# Fitting a nanobody to an ArsR family regulator

The surface this nanobody covers is a stretch of beta strands, bordered by loops and helices, on a DNA-binding transcriptional regulator of the ArsR family from Bacillota. It presents a mixture of aromatic, aliphatic, polar and charged side chains. All structures and all effects of sequence changes here are inferred by computation rather than measured.

Target sequence: MDTIEIIHAITEPTRFRLLQLLFEHHYCVRALSKKLEITESAVSQHMRILKKYQVVYGVKIGYQVHYRVDRHRLSSLLEGALHGILQYPSETEITRDCSCEFISECIRRDSKILEEQEYGK

Starting nanobody: QVQLQESGGGLVQPGGSLRLSCAASGRIGGILYTSWFRQAPGKEREFVAVAFLEDGSTFYADSVQGRFTVSRDDAKNTVYLQMNSLKPEDTAVYYCAILARVGDSESKEYWGQGTQVTVSS

Predicted complex (target, then binder):
Amino acid sequence: MDTIEIIHAITEPTRFRLLQLLFEHHYCVRALSKKLEITESAVSQHMRILKKYQVVYGVKIGYQVHYRVDRHRLSSLLEGALHGILQYPSETEITRDCSCEFISECIRRDSKILEEQEYGK
Amino acid sequence: QVQLQESGGGLVQPGGSLRLSCAASGRIGGILYTSWFRQAPGKEREFVAVAFLEDGSTFYADSVQGRFTVSRDDAKNTVYLQMNSLKPEDTAVYYCAILARVGDSESKEYWGQGTQVTVSS
């Protein structure tokens, strides 16, 4: 599953606000529609996306499905995405010089070869 | 494959009580909620009660509020529905249902076979 697609699905502004509401209580589509001032159809479309990633689950109570967040699954997805973004190749740490293919276009920075290039990250 | 089996149904007079049990044939990990539904002859299956594992909250259909109570015995891996002040309109087949995580990206809804409750004089 694509890390960027997961992050986008969870952090889209409306979907993120839906998740914030669901952290404290389970709500039905109508209640979510009223709290965010969007249509029930729009809520249902957003919930379908969140359910695809299994970060929400629902139970039918009366005439409406009530949703809650699976905090365990949400945490695992976000931790996995963050780990993938922050992974550093171990071999790049042995070089202290800038290894960018555009270093010659950054020639104005050659006079600033102070500690940053010496201790490359 | 884990299966659920309800028990404790039967014939009872109006005003009587019954306690339904729901036992799993194996261990179900990652439970998100346990619930009860019922279906009277010629009617659609309707929600009765739910207990969410994350915070222990419970919700009941209006028609059973104050009369029915869900509980769970973790040691016996069993879910209960205590039914008090039974009325003829409570006559139905009662089903236990459990939603649980399965693996990293799926959830599964387990259902029992049902137990008959009949309330008549």

Residues are numbered sequentially along each chain, not by an antibody convention. Each mutant is made from the current lead, the best design so far, and compared with it. The starting nanobody is the first lead.

## L32R

Q: With L32R, is binding to the target tightened or loosened?

A: Seemingly neither, as predicted binding is about the same. The binder's Leu32, in CDR1, rests against target Tyr57 and Asp70. Arginine keeps those contacts, forms a salt bridge with Asp70 and hydrogen bonds to target Gln54. Binder Asp104 also gains a salt bridge to target Arg73, but binder Arg101 loses its own to Asp70, so gains and losses may cancel. The change is not kept.

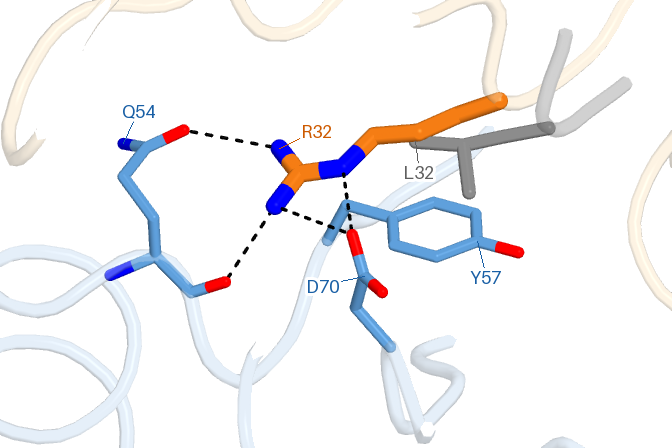
L32R is shown with the old side chain in gray, the new one in orange and target Gln54, Tyr57 and Asp70 in blue. These views use one predicted model apiece and draw its polar contacts as dashes; only those that persist from model to model count as bonds in the text.

## Y33R+D104A

Q: Would you expect Y33R+D104A to help this binder engage the target?

A: No, it is predicted to hinder engagement severely, and the lead stands. The binder's Tyr33, in CDR1, lies against target Tyr57 and Val59, while its Asp104, in CDR3, makes a backbone hydrogen bond to target Arg73. The mutant cannot be placed reliably on the target. Putting a charge against a hydrophobic patch is a plausible cause, but this pair does not separate the two changes.

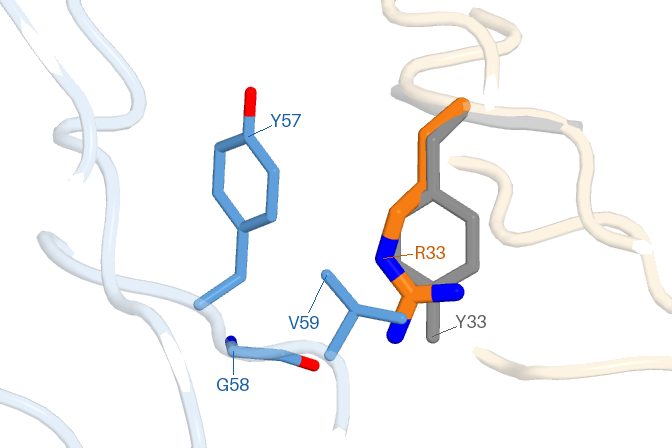
Y33R is laid onto the earlier design's pose, beside target Tyr57, Gly58 and Val59.

## Y33H+F52N

Q: Briefly, what is the expected effect of Y33H+F52N on binding?

A: It is expected to diminish binding greatly, and is dropped. In the lead, binder Tyr33 and Phe52 (CDR2) both cover target Tyr57 and Val59, and Phe52 also meets target Arg68. With smaller, more polar side chains at both positions, no dependable binding arrangement emerges. Lost hydrophobic coverage is the likely reason, though neither change can be blamed alone.

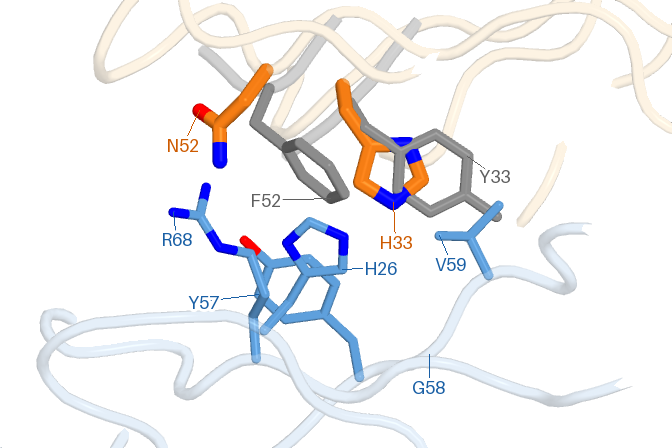
Y33H+F52N is laid onto the earlier design's pose, with target His26, Tyr57, Gly58, Val59 and Arg68.

## E54D+G103S

Q: Hypothetically, would E54D+G103S make this binder worse at binding the target or better?

A: Better, by prediction, and this mutant becomes the current lead. In CDR2, binder Glu54 forms a salt bridge with target Arg71. The shorter aspartate pairs instead with target Arg68, already the partner of binder Asp55. In CDR3, Ser103 makes the same backbone hydrogen bond to target Arg73 as glycine. The switch of arginine partner may explain the gain, but the two changes arrive together.

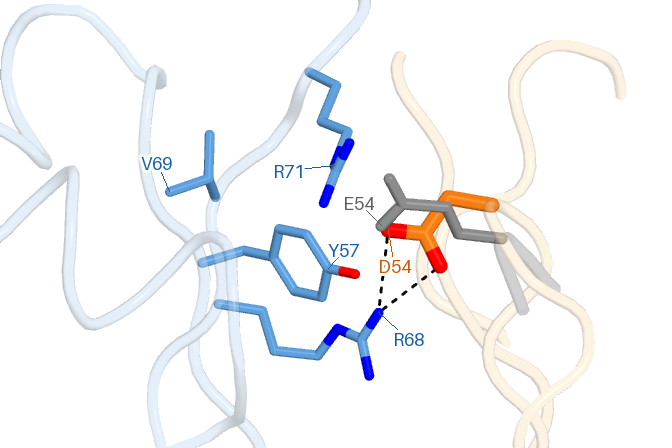
E54D is shown with target Tyr57, Arg68, Val69 and Arg71.

## D55N

Q: Does D55N tighten or loosen binding?

A: It loosens it, by the look of the prediction, so Asp55 stays. Asparagine is nearly the same shape but uncharged, and this CDR2 residue's salt bridge with target Arg68 dwindles to a glancing contact. The binder's CDR3 also loses backbone hydrogen bonds to target Gln54 and Arg73. The negative charge itself appears to matter.

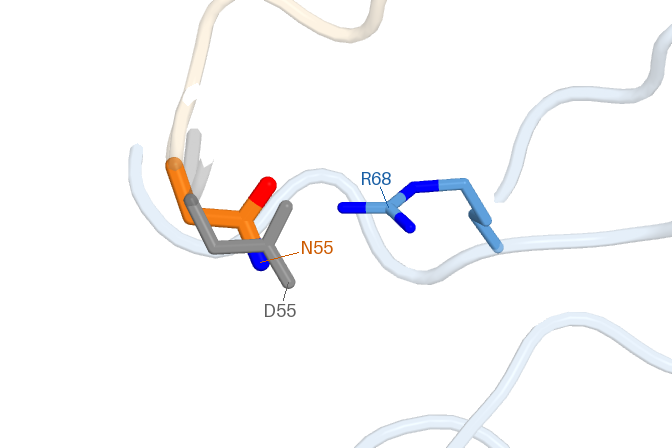
D55N is shown beside target Arg68.

## S103R

Q: Should S103R help the binder engage the target?

A: No, it is expected to hinder engagement, and is not kept. Binder Ser103 has a backbone hydrogen bond to target Arg73, whereas arginine finds no lasting partner. Binder Ser107 loses a hydrogen bond to target Gln54, although binder Ser105 gains a backbone bond there. A long, positive side chain may sit poorly in a loop that runs past a target arginine.

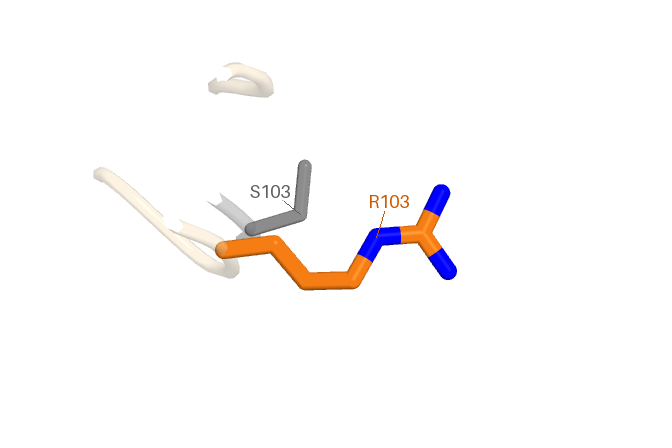
S103R is shown with no target residue close enough to be drawn.

## D104W

Q: How is D104W expected to affect binding?

A: It is expected to diminish binding, so the lead is unchanged. Tryptophan preserves this CDR3 position's backbone hydrogen bond to target Arg73 and adds contact with target Met1, so the contacts do not explain the decline. Perhaps a negative charge near Arg73 is worth more than the added bulk.

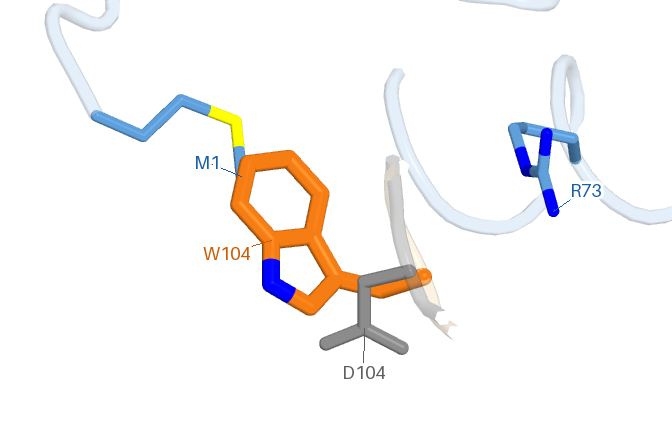
D104W is shown with target Met1 and Arg73.

## E106R

Q: Would E106R make the binder worse or better?

A: Worse, as modelled, and it is set aside. Binder Glu106, in CDR3, makes a backbone hydrogen bond to target Arg73. Arginine loses it and only grazes target Gln54, while binder Ser103 also lets go of Arg73. Reversing the charge may push this part of the loop away from the positive target residue.

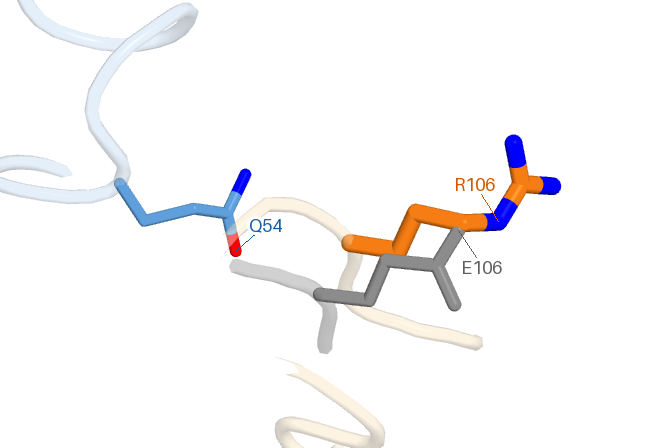
E106R is shown near target Gln54.

## T58A

Q: With T58A, is binding tightened or loosened?

A: Tightened, according to the prediction, and the current lead now carries E54D+T58A+G103S. Neither threonine nor alanine at this CDR2 position makes sustained contact with the target, so the contacts offer no explanation. An indirect effect on how the neighboring binder residues sit is possible.

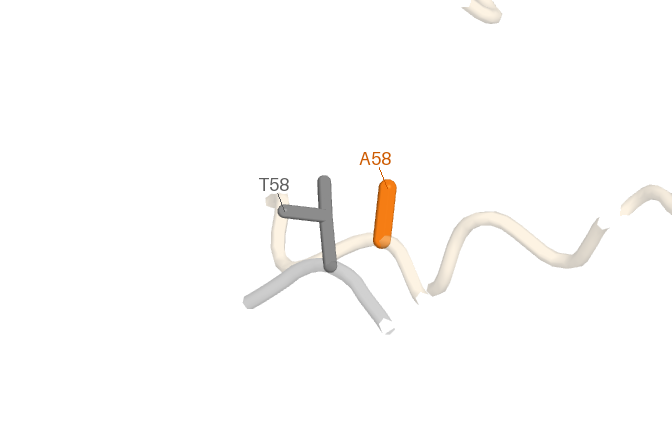
T58A is shown with no target residue near enough to appear.

## F52W+E106A

Q: Would you expect F52W+E106A to aid engagement?

A: No, predicted engagement is far poorer, and the lead stands. Binder Phe52 now nestles against target Val59, Ile61 and Arg68. Tryptophan keeps Arg68 but trades the aliphatic residues for target His26 and Tyr57, and the binder's framework residues Phe37 and Phe47 lose touch with target Lys60. Binder position 106 is marginal to the interface before and after. The larger ring may lever the binder off the strand, though E106A could contribute.

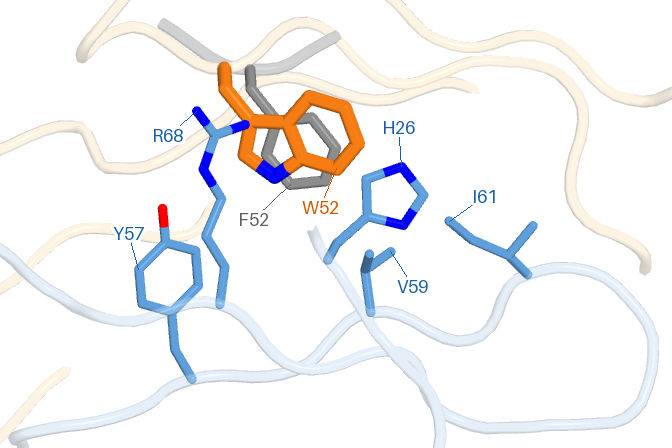
F52W is shown with target His26, Tyr57, Val59, Ile61 and Arg68.

## S103G

Q: A short answer, please: what should S103G do to binding?

A: It is expected to have essentially no effect, and the lead keeps Ser103. Glycine makes the same backbone hydrogen bond to target Arg73, and binder Glu106 regains its own. Since undoing G103S costs nothing apparent here, E54D probably supplies the benefit of the earlier pair.

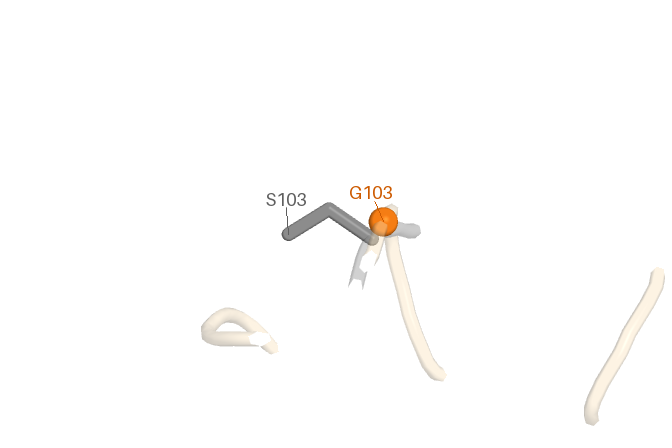
S103G is shown without target residues, as none lies close enough.

## L99G+R101Q

Q: Hypothetically, would L99G+R101Q leave binding worse or better?

A: Neither, in the prediction, and the pair is not adopted. In the binder's CDR3, glycine removes Leu99's contact with target Tyr57. Glutamine gives up Arg101's salt bridge to target Asp70, but avoids its like-charge approach to target Arg73 and hydrogen bonds to the backbone of target Gln54. Binder Asp104 gains a salt bridge to Arg73. The loop seems able to offset its losses with new contacts.

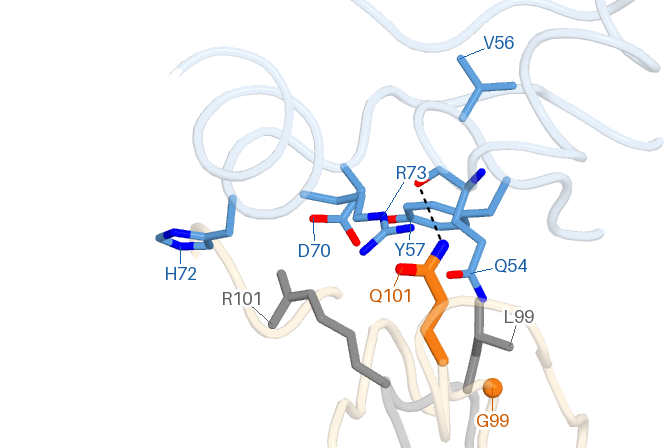
L99G+R101Q is shown with target Gln54, Val56, Tyr57, Asp70, His72 and Arg73.

## L32Q

Q: Is binding tightened or loosened by L32Q?

A: Greatly loosened, going by the prediction, so the change is dropped. Binder Leu32 leans on target Tyr57 and Asp70, and with glutamine the binder has no trustworthy placement. Polarity alone is unlikely to be the problem, since arginine is tolerated here. Glutamine may fall short because it offers neither leucine's hydrophobic surface nor arginine's charge for Asp70.

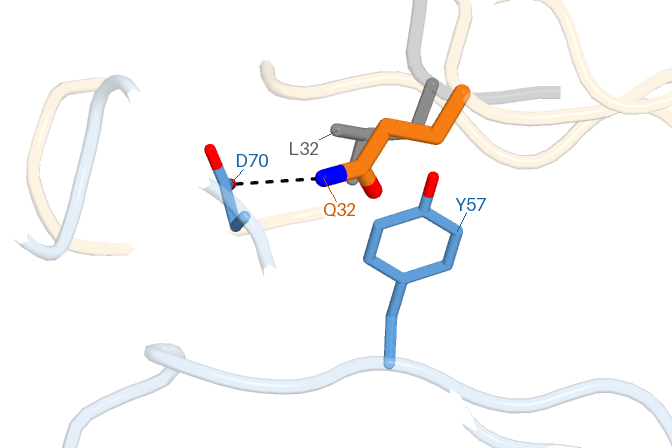
L32Q is shown with target Tyr57 and Asp70.

## F52Y

Q: Would you expect F52Y to help the binder engage?

A: No, it is predicted to hinder engagement badly, and Phe52 stays. Tyrosine gains a hydrogen bond to target His26 but loses target Ile61. Binder Val50 also leaves Ile61, and binder Phe47 comes away from target Lys60 and Gly62. Accommodating the hydroxyl seems to cost more in surrounding packing than its hydrogen bond returns.

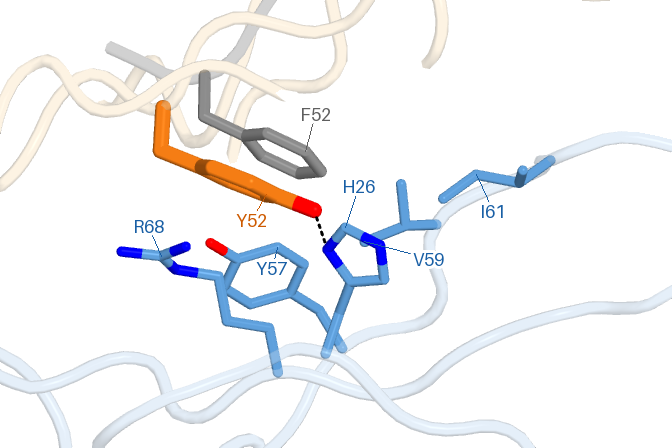
F52Y is shown with target His26, Tyr57, Val59, Ile61 and Arg68.

## F52I+E106Q

Q: In short, what is the expected effect of F52I+E106Q?

A: It is expected to diminish binding sharply, and neither change is kept. Isoleucine still meets target Val59 and Arg68, but it and binder Val50 both miss target Ile61. Binder Gln106 only brushes target Gln54, and binder Ser103 loses its bond to target Arg73. The changes are not separated, yet tryptophan, tyrosine and isoleucine at position 52 all forfeit Ile61, suggesting that phenylalanine's shape matters.

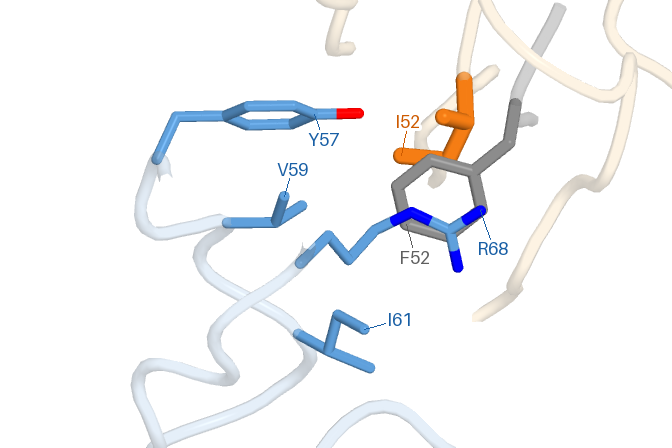
F52I is shown with target Tyr57, Val59, Ile61 and Arg68.

## L32R added to E54D+T58A+G103S

Q: Would L32R make the current lead worse at binding or better?

A: Better, as computed, and it is carried forward. Binder Arg32 again keeps leucine's packing, pairs with target Asp70 and hydrogen bonds to the side chain and backbone of target Gln54. Binder Arg101 shifts from Asp70 to Gln54. Binder Asp104 now lies against target Arg73 and forms a salt bridge with it, while binder Ser103 loses its bond there. Much the same exchange is neutral in the starting design, so the contacts do not clearly explain the difference. The benefit apparently depends on the intervening changes.

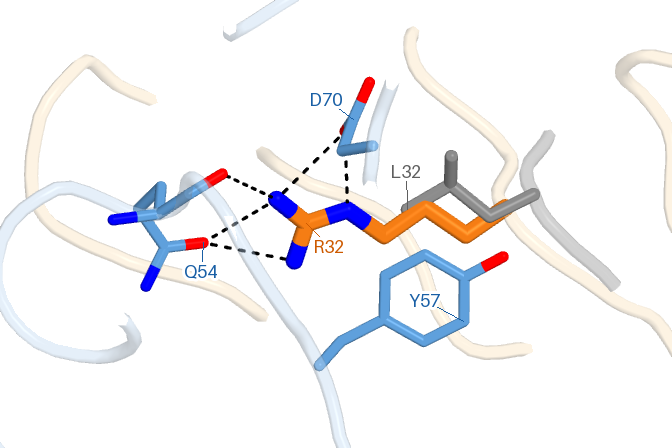
L32R is shown with target Gln54, Tyr57 and Asp70.

## D54N

Q: With D54N, is binding tightened or loosened?

A: Predicted binding is loosened a great deal, so Asp54 stays. This binder residue's salt bridge with target Arg68 fades to a faint contact. As with D55N, removing the charge while keeping the shape is costly, which suggests that Arg68 is best met by both aspartates.

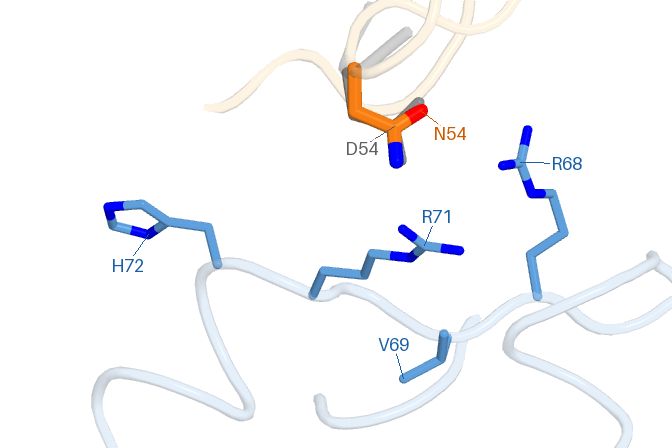
D54N is shown with target Arg68, Val69, Arg71 and His72.

## D104A

Q: Should D104A help this binder engage the target?

A: No, it is expected to hinder engagement, and is not kept. Alanine retains the backbone hydrogen bond to target Arg73 but loses the packing and salt bridge that binder Asp104 makes there. Since both a small and a large neutral replacement fare worse, the charge is probably what counts.

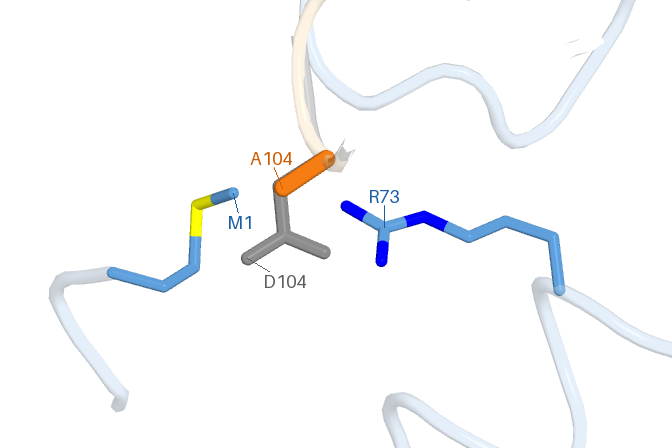
D104A is shown with target Met1 and Arg73.

## L32R+E54D+T58A+G103S and what the target wants

The best design overall carries L32R+E54D+T58A+G103S. It is predicted to bind far better than the starting nanobody, with moderate confidence in the modelled interface.

Final nanobody: QVQLQESGGGLVQPGGSLRLSCAASGRIGGIRYTSWFRQAPGKEREFVAVAFLDDGSAFYADSVQGRFTVSRDDAKNTVYLQMNSLKPEDTAVYYCAILARVSDSESKEYWGQGTQVTVSS

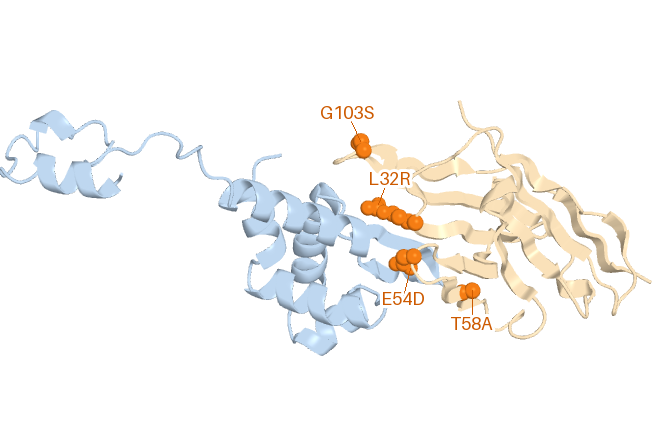
The whole final complex is shown with the target in pale blue, the binder in pale orange and side chains that differ from the start as orange spheres.

The predictions favor a hydrophobic center over the target strand from Tyr57 to Ile61, covered by binder Tyr33, Val50 and Phe52 with framework Phe37 and Phe47. Phenylalanine is preferred at position 52, where even an added hydroxyl is costly. Tyr33 looks worth keeping, though it is replaced only in paired changes.

Around that center, they favor complementary charges: binder Asp54 and Asp55 for target Arg68, binder Asp104 for target Arg73 and, with the other retained changes, binder Arg32 for target Asp70 and Gln54. In the binder, alanine is favored at 58 for unclear reasons, glycine or serine serves at 103, and positions 99 and 101 tolerate the one joint replacement tried.

They argue against neutralizing those aspartates, placing glutamine at binder position 32 or arginine at 103 or 106, and accepting a new contact at the expense of the packing along the target strand.